Designing a nanobody against an Spx/MgsR family protein

The target is an RNA polymerase-binding regulatory protein of the Spx/MgsR family, from Alphaproteobacteria. Its binding site spans a helix, a strand and nearby loops.

Target sequence: MLKMFGLKKCSTCQKAMGYLDEKRKAYHFSDVKEDELSKDQVAKWSKALGGWEKMINRAGYTWRGLPKAETENLTEAKAVTLALKNPSLIRRPLIEHKDGSVTVGFSEKVRGFIG

Starting nanobody: QVQLQESGGGLVMTGGSLRLSCAVSGRSVDSYDMAWFRQAPGKEREFVSGMGYILGKTYSADSVKDRFTISRDKTKNTVYLQMNSLKPEDTAVYYCAASKGGLGIGIRRPENYDYWGQGTQVTVSS

Predicted complex (target, then binder):
Amino acid sequence: MLKMFGLKKCSTCQKAMGYLDEKRKAYHFSDVKEDELSKDQVAKWSKALGGWEKMINRAGYTWRGLPKAETENLTEAKAVTLALKNPSLIRRPLIEHKDGSVTVGFSEKVRGFIG
Amino acid sequence: QVQLQESGGGLVMTGGSLRLSCAVSGRSVDSYDMAWFRQAPGKEREFVSGMGYILGKTYSADSVKDRFTISRDKTKNTVYLQMNSLKPEDTAVYYCAASKGGLGIGIRRPENYDYWGQGTQVTVSS
């Protein structure tokens, strides 16, 4: 079963859920601010995406509002900790596909991957 | 946590109507995917009708889709199942269920639910 993570009010997340319903594909959506994320889960996402830079949104208000000491010289471990403290940093929607692969966003490439 | 309490069950004649209620405590009814399931003696629990909270979409089993309507009332923090044109095969214990996650078409699967009520009996006589 496809697992989707994001924010329930995010328009891209809602578009993704609508698309999956139209295609009659099962999913489970979790709001990352309402459900606790585990360290292991976030670390797995980062690794599957090819590193924390692929997982973390550095273009938004949450990132820009963080102290420079927290965002400088990120390691994978430090980035995972930062994402756990600030779940809105995780690019949305984050999708765990049936085959174990992970994607972020809902581009045409992601839609093609889903089918 | 969330507690669910069903009410409104009882004995009703074939062709009659009944409205079941599921009072939700602890959090707003608008924060959950909500569904009704039923279980007749000797049968597995089956999906009746559900409502997704994020997209507002409703889902119904084919056997009830023209006769039963799910709805909710935010003011009373309650989910309803309006049951019309009742048949003896509708006789069952009816359960309310709630999920924190958005389920889409998975709303039909009982294993996807985090919270369950204790059930209310509906008996449809000839």

Residues are numbered sequentially along each chain, not by an antibody scheme. The nanobody begins with its CDR2 loop against target Lys8, Gln14, Met17, Asp21 and Phe29, and its CDR3 loop along target Asp21, Arg24, His28 and Phe29. All structures and outcomes here are model predictions, plausible but untested by experiment. Each design changes the running best, initially this nanobody, and is compared with it.

1. What happens when the nanobody's Ile54 goes to Ser and Gly101 to Ser? The pair is predicted to diminish binding. Ile54 rests against target Lys8, Met17 and Phe29, while Gly101 only grazes target His28 and Phe29. The new design has no reliable placement; losing isoleucine's nonpolar surface is a plausible cause.

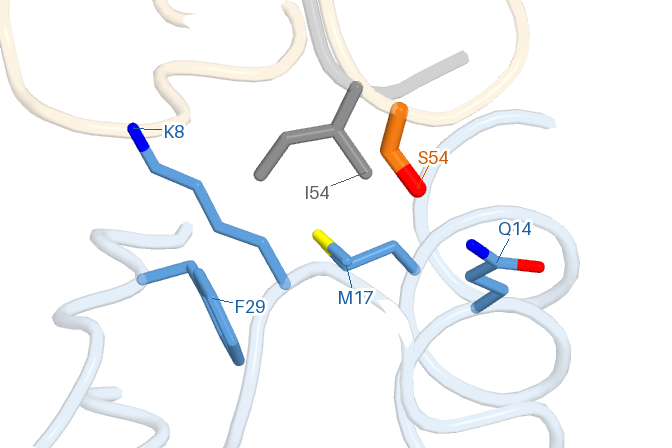
Ile54 to Ser, with the old side chain gray, the new one orange, and target Lys8, Gln14, Met17 and Phe29 blue. In every panel, a dashed line is a polar contact in that particular model; the text follows the consensus of the predictions, so the two can differ.

2. How does Gly102 to Trp fare alongside Arg109 to Val? Together they are predicted to boost binding and become the running best. Trp102 keeps glycine's backbone hydrogen bond to target Phe29 and lays its ring against that residue and target Lys8, which may explain the gain. Position 109 has no lasting contact either way. CDR2 gives up some packing, but its Leu55 meets target Asp21 and its Lys57 forms a salt bridge there.

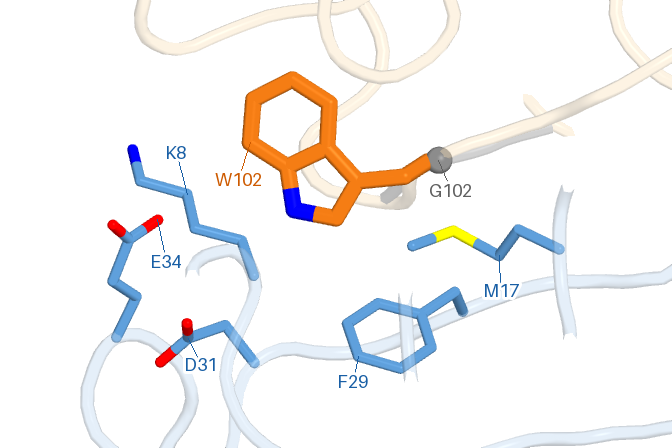
Gly102 to Trp, with target Lys8, Met17, Phe29, Asp31 and Glu34.

3. What follows from Gly101 to Tyr, Trp102 to Gly, Pro110 to Ala and Tyr113 to Leu? This set is computed to be favorable and is carried forward, along with Val109. Tyr101 covers target His28, Phe29 and Ser30, and Gly102 retains the backbone bond. The nanobody's Ile54 regains target Phe29, and its Lys100 pairs with target Asp35. Positions 110 and 113 stay off the interface. A ring may serve better at 101 than at 102, though no change is isolated.

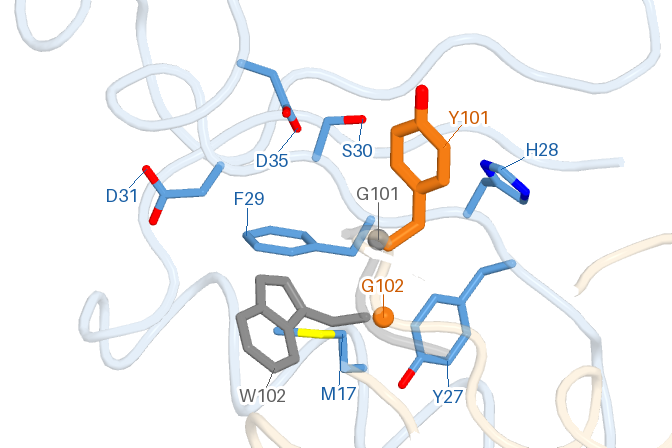
Trp102 to Gly and Gly101 to Tyr, with target His28, Phe29, Ser30 and Asp35.

4. What do Tyr59 to Gln and Tyr101 to Leu do? They are computed to be unfavorable. Gln59 loses tyrosine's hydrogen bond to target Asp21, and the backbone of the nanobody's Ile105 also lets go of that residue. Leu101 touches target His28 and Ser30 but misses Phe29. Both replacements probably lack the reach of tyrosine.

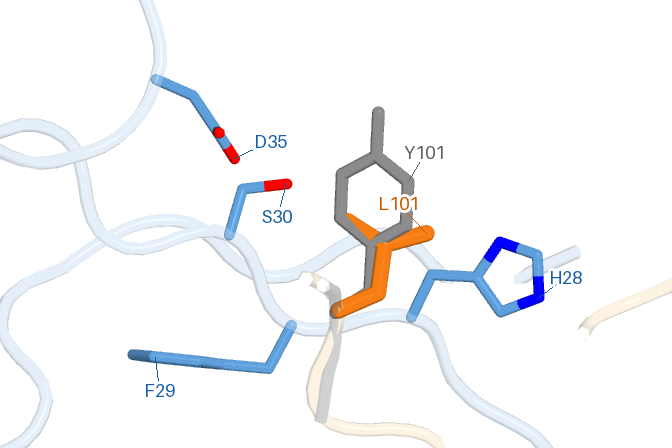
Tyr101 to Leu, with target His28, Phe29, Ser30 and Asp35.

5. How does the model judge Tyr53 to Gly with Ile54 to Glu? Binding is predicted to diminish sharply. Tyr53 only brushes target Lys8 and Glu34, and glycine makes no stable contact. Glu54 abandons target Lys8, Met17 and Phe29 for Lys9, and the nanobody's Leu55 loses target Met17. A carboxylate seems ill suited to this largely nonpolar patch.

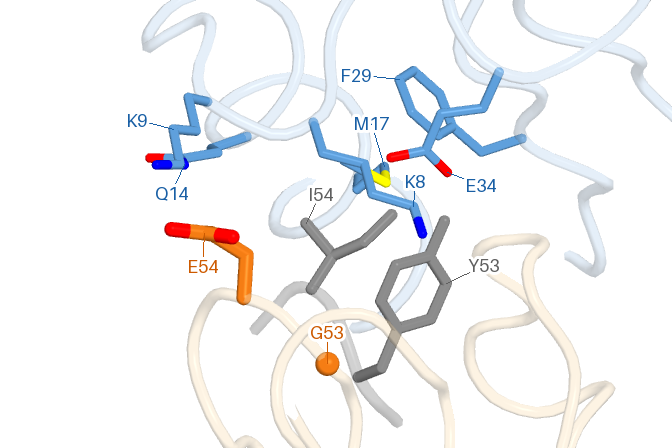
Ile54 to Glu and Tyr53 to Gly, with target Lys8, Lys9, Met17 and Phe29.

6. What comes of Ile54 to Phe, Leu55 to Lys, Tyr101 to Asn and Gly106 to Met? Predicted binding is about unchanged, so the running best stands. Phe54 shifts to target Gln14 and Met17, Lys55 disengages, and the nanobody's Ile105 loses target Asp21 and Arg24. In exchange, Asn101 hydrogen-bonds to target His28, Met106 lies against target Met1 and Ala26, and the nanobody's Ser31 and Tyr53 bond to target Lys8. Gains and losses appear to cancel.

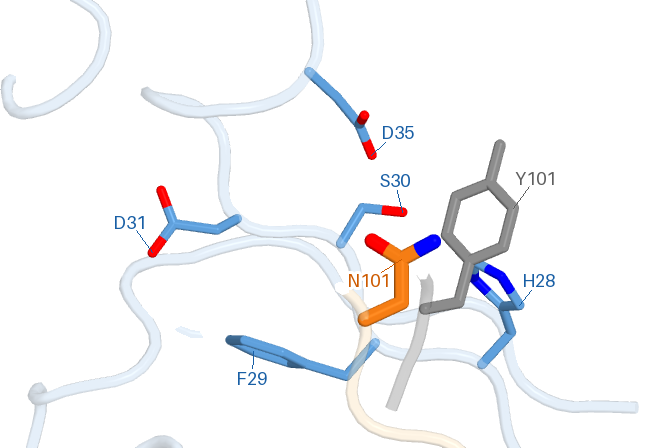
Tyr101 to Asn, with target His28, Phe29, Ser30, Asp31 and Asp35.

7. What is the effect of Tyr53 to Ser and Gly106 to Lys? The combination is computed to be unfavorable. Ser53 just skims target Lys8, while Lys106 reaches target Met1 and Ala26, where glycine only grazed Ala26. Despite new contacts elsewhere, the nanobody's Tyr101 loses target Phe29 and its Ile105 loses target Asp21 and Arg24. As in design 6, a long side chain at 106 may dislodge its neighbor.

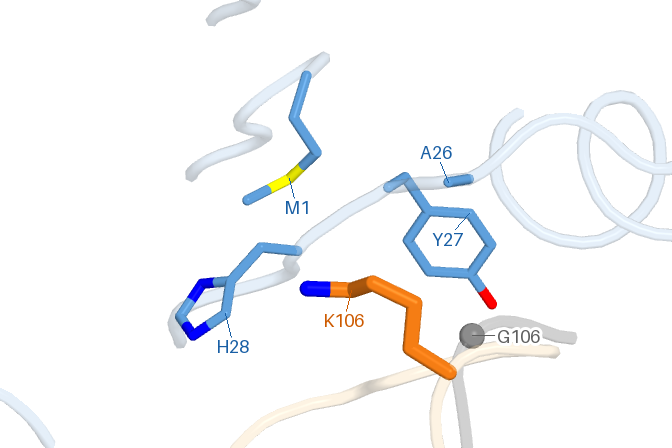
Gly106 to Lys, with target Met1, Ala26, Tyr27 and His28.

8. Where do Tyr53 to Glu and Gly102 to Pro lead? They are predicted to diminish binding. Glu53 gains a salt bridge to target Lys8, and Pro102 nestles against target Lys8 and Phe29 while keeping the backbone bond. However, the nanobody's Ile54 loses target Phe29, its Leu55 slides from target Gln14 toward Gly18 and Asp21, and its Ile105 drops the bond to Asp21. The new contacts apparently fail to repay these shifts.

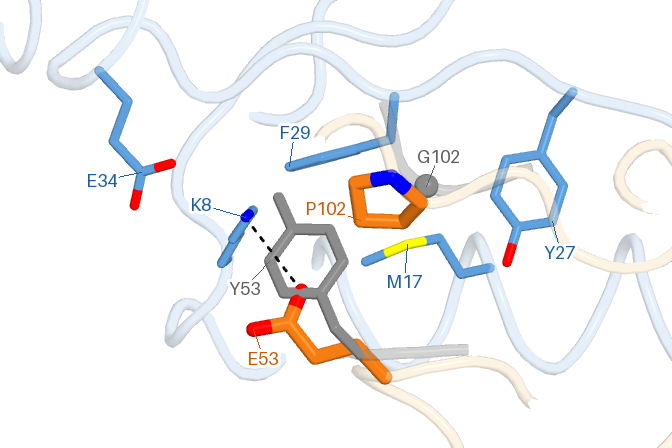
Gly102 to Pro and Tyr53 to Glu, with target Lys8, Met17, Phe29 and Glu34.

9. What about Tyr101 to Glu together with Leu103 to Glu? The result is computed to be strongly unfavorable, and the model cannot place the nanobody with confidence. Tyr101's cover over the target strand is replaced by a negative charge, as is Leu103's light touch on target Tyr27 and His28. Repulsion from nearby target Asp35 could contribute.

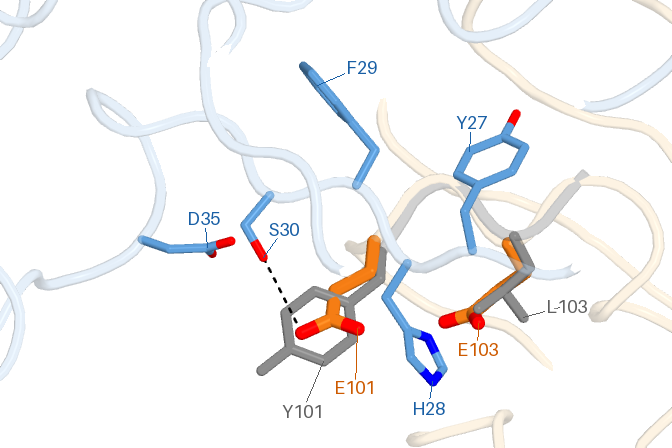
Tyr101 to Glu and Leu103 to Glu, with target Tyr27, His28, Phe29, Ser30 and Asp35.

10. How do Gly102 to Val and Gly104 to Asp turn out? They are predicted to diminish binding greatly, leaving no dependable bound arrangement. The glycines make backbone hydrogen bonds to target Phe29 and Tyr27, respectively. Since position 102 accepts tryptophan in design 2, size alone is an unlikely explanation there. Suspicion falls more on Asp104, which would put a like charge near target Asp21.

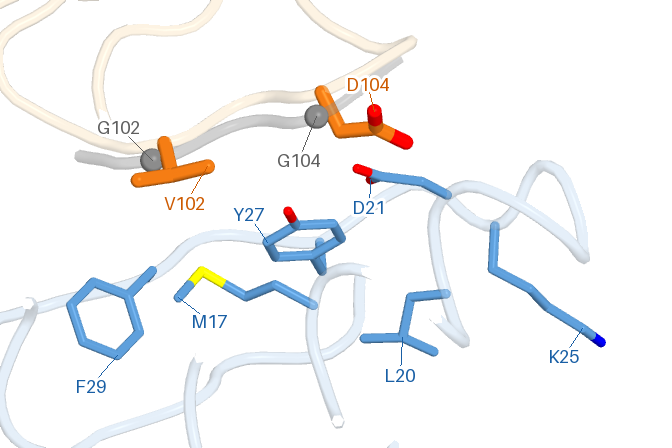
Gly102 to Val and Gly104 to Asp, with target Asp21, Lys25, Tyr27 and Phe29.

11. What if the nanobody's Arg27 goes to Gln and Gly104 to Leu? A large drop in binding is predicted, with the position on the target left uncertain. Neutral glutamine cannot reproduce Arg27's salt bridge from CDR1 to target Glu34. Leucine may also crowd the spot where Gly104's backbone meets target Tyr27. Either change could be responsible.

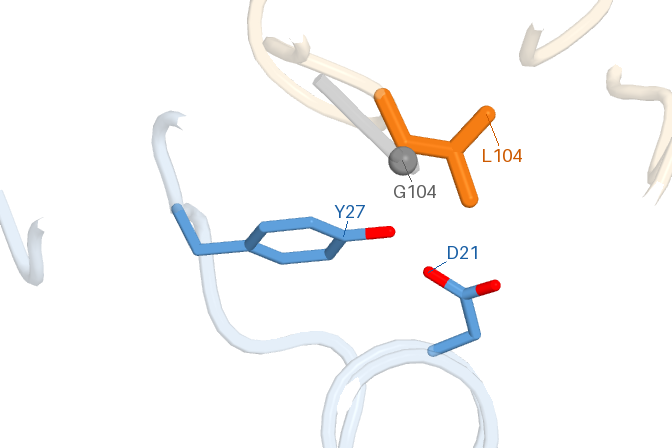
Gly104 to Leu, with target Asp21 and Tyr27.

12. What results from Ile105 to Trp and Asn112 to Arg? The pair is predicted to boost binding and becomes the running best. Ile105 bonds to target Asp21 through its backbone and touches target Arg24 and Ala26. Trp105 spreads across target Asp21, Arg24 and Lys25, hydrogen-bonding to the backbones of Asp21 and Lys25. Its broad ring probably suits the nonpolar stems of these charged residues. Arg112 settles against target Met1, which asparagine hardly reached, and the nanobody's Leu103 gains a backbone bond to target Tyr27.

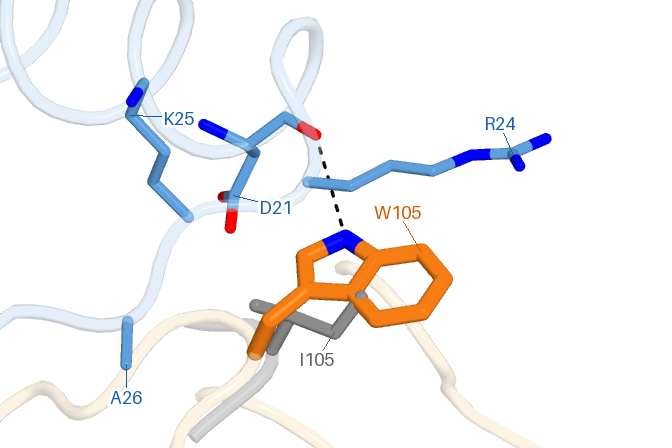
Ile105 to Trp, with target Asp21, Arg24, Lys25 and Ala26.

13. How do Trp105 to Ile, Val109 to Glu, Arg112 to Asn and Leu113 to Tyr compare? They are computed to be highly unfavorable. Ile105 gives up target Lys25, Asn112 only grazes target Met1 and His28, and the nanobody's Lys100 loses its salt bridge to target Asp35. Undoing design 12 likely explains part of the loss. Positions 109 and 113 have no lasting target contact, so any role they play is unexplained.

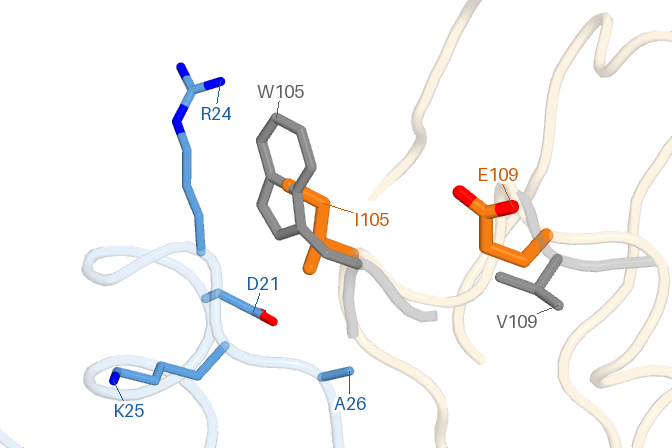
Trp105 to Ile and Val109 to Glu, with target Asp21, Arg24, Lys25 and Ala26.

14. What do Lys57 to Arg, Tyr101 to Ser, Gly104 to Leu and Arg112 to Trp bring? They are predicted to diminish binding severely, and no trustworthy complex emerges. The original residues touch target Asp21 (from 57), His28 through Ser30 (from 101) and Met1 (from 112). Gly104 grazes target Asp21, Lys25 and Tyr27. Blame cannot be assigned, but this repeats the pattern of designs 10 and 11, hinting that 104 has little room.

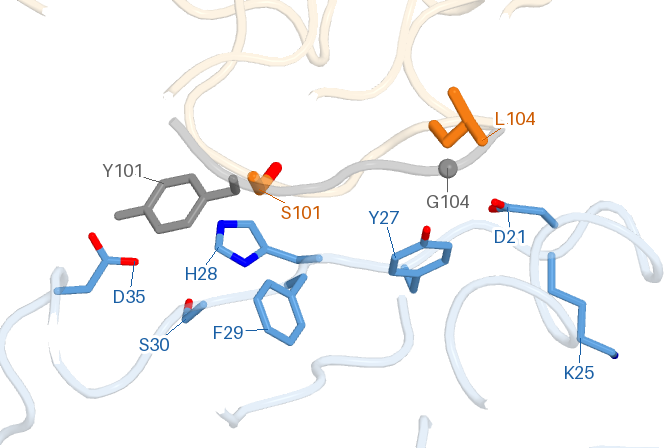
Tyr101 to Ser and Gly104 to Leu, with target Asp21, Tyr27, His28, Phe29 and Ser30.

15. How does Leu55 to Asp do with Tyr101 to Leu? This is computed to be very unfavorable, with no well-defined docking. Leu55 lies against target Gln14 and Met17, and Tyr101 against the target strand. Leu101 still allows a modelled complex in design 4, so a short, charged aspartate facing the helix may be the larger problem.

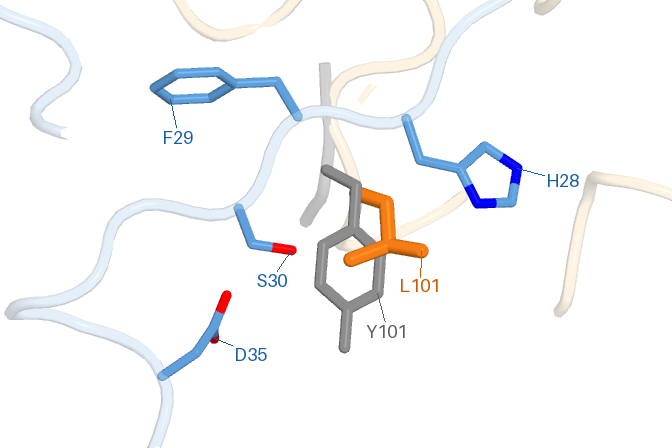
Tyr101 to Leu, with target His28, Phe29, Ser30 and Asp35.

16. What happens with Tyr53 to Ser, Lys57 to Arg, Tyr101 to Arg and Gly102 to Ser? Predicted binding diminishes steeply. Arg57 adds a salt bridge to target Asp21, Arg101 bonds to target Ser30 and Asp35, and Ser102 preserves the backbone bond. Arg101 misses target Phe29, and Ser53 loses tyrosine's faint contacts. These small losses do not explain so large a fall, but extra salt bridges evidently guarantee nothing.

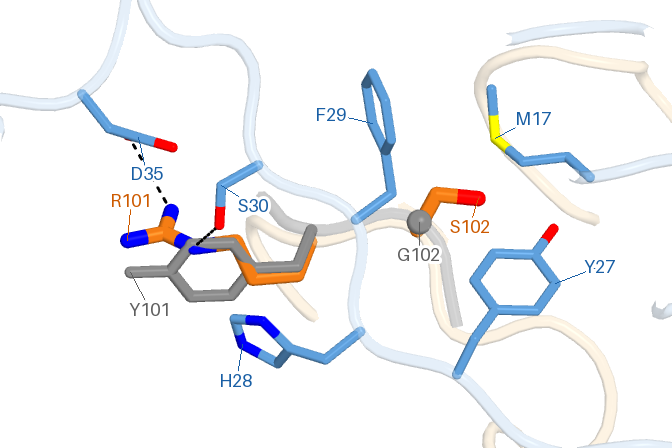
Tyr101 to Arg and Gly102 to Ser, with target His28, Phe29, Ser30 and Asp35.

17. What is the outcome of Leu55 to Pro and Tyr101 to Gln? The pair is computed to be markedly unfavorable. Pro55 keeps target Gln14 but loses Met17, and Gln101 hydrogen-bonds to target His28 but leaves Phe29 and Ser30. The nanobody's Tyr53 moves onto target Lys8 and Met17, while its Ile54 loses target Lys8 and Phe29. Proline's rigid backbone may reshape CDR2.

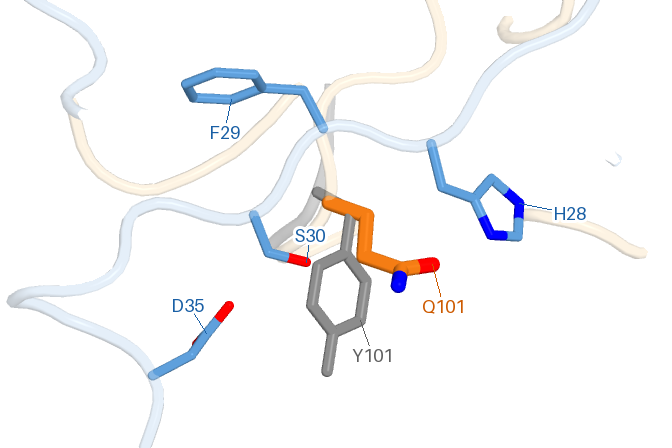
Tyr101 to Gln, with target His28, Phe29, Ser30 and Asp35.

The best overall is design 12, predicted to bind far better than the start, with a confidently modelled interface. It carries Gly101 to Tyr, Ile105 to Trp, Arg109 to Val, Pro110 to Ala, Asn112 to Arg and Tyr113 to Leu.

Final nanobody: QVQLQESGGGLVMTGGSLRLSCAVSGRSVDSYDMAWFRQAPGKEREFVSGMGYILGKTYSADSVKDRFTISRDKTKNTVYLQMNSLKPEDTAVYYCAASKYGLGWGIRVAERLDYWGQGTQVTVSS

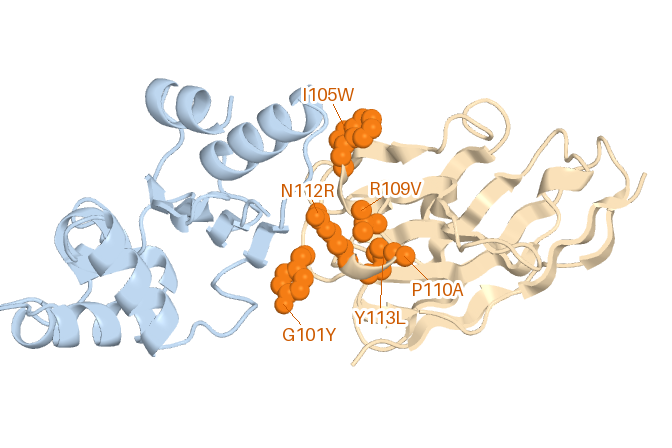
The whole final complex, with the target pale blue, the nanobody pale orange, and side chains that differ from the start as orange spheres.

The predictions favor a CDR3 that pairs backbone to backbone with the target: Gly102 with target Phe29, Leu103 with target Tyr27, and Trp105 with target Lys25. They favor large aromatic side chains at either end of this stretch, with Tyr101 over target His28 through Ser30 and Trp105 over target Asp21, Arg24 and Lys25. In CDR2, nonpolar Ile54 and Leu55 suit the patch around target Met17, and Tyr59 and Lys57 meet target Asp21. The nanobody's Lys100 supplies a positive charge for target Asp35, and its Arg112 a long side chain for target Met1.

Although changes are never tested singly, the predictions argue against replacing Gly104, putting acidic residues at nanobody positions 54, 55, 101 or 103, and trading packing around target Met17 and Phe29 for extra polar contacts.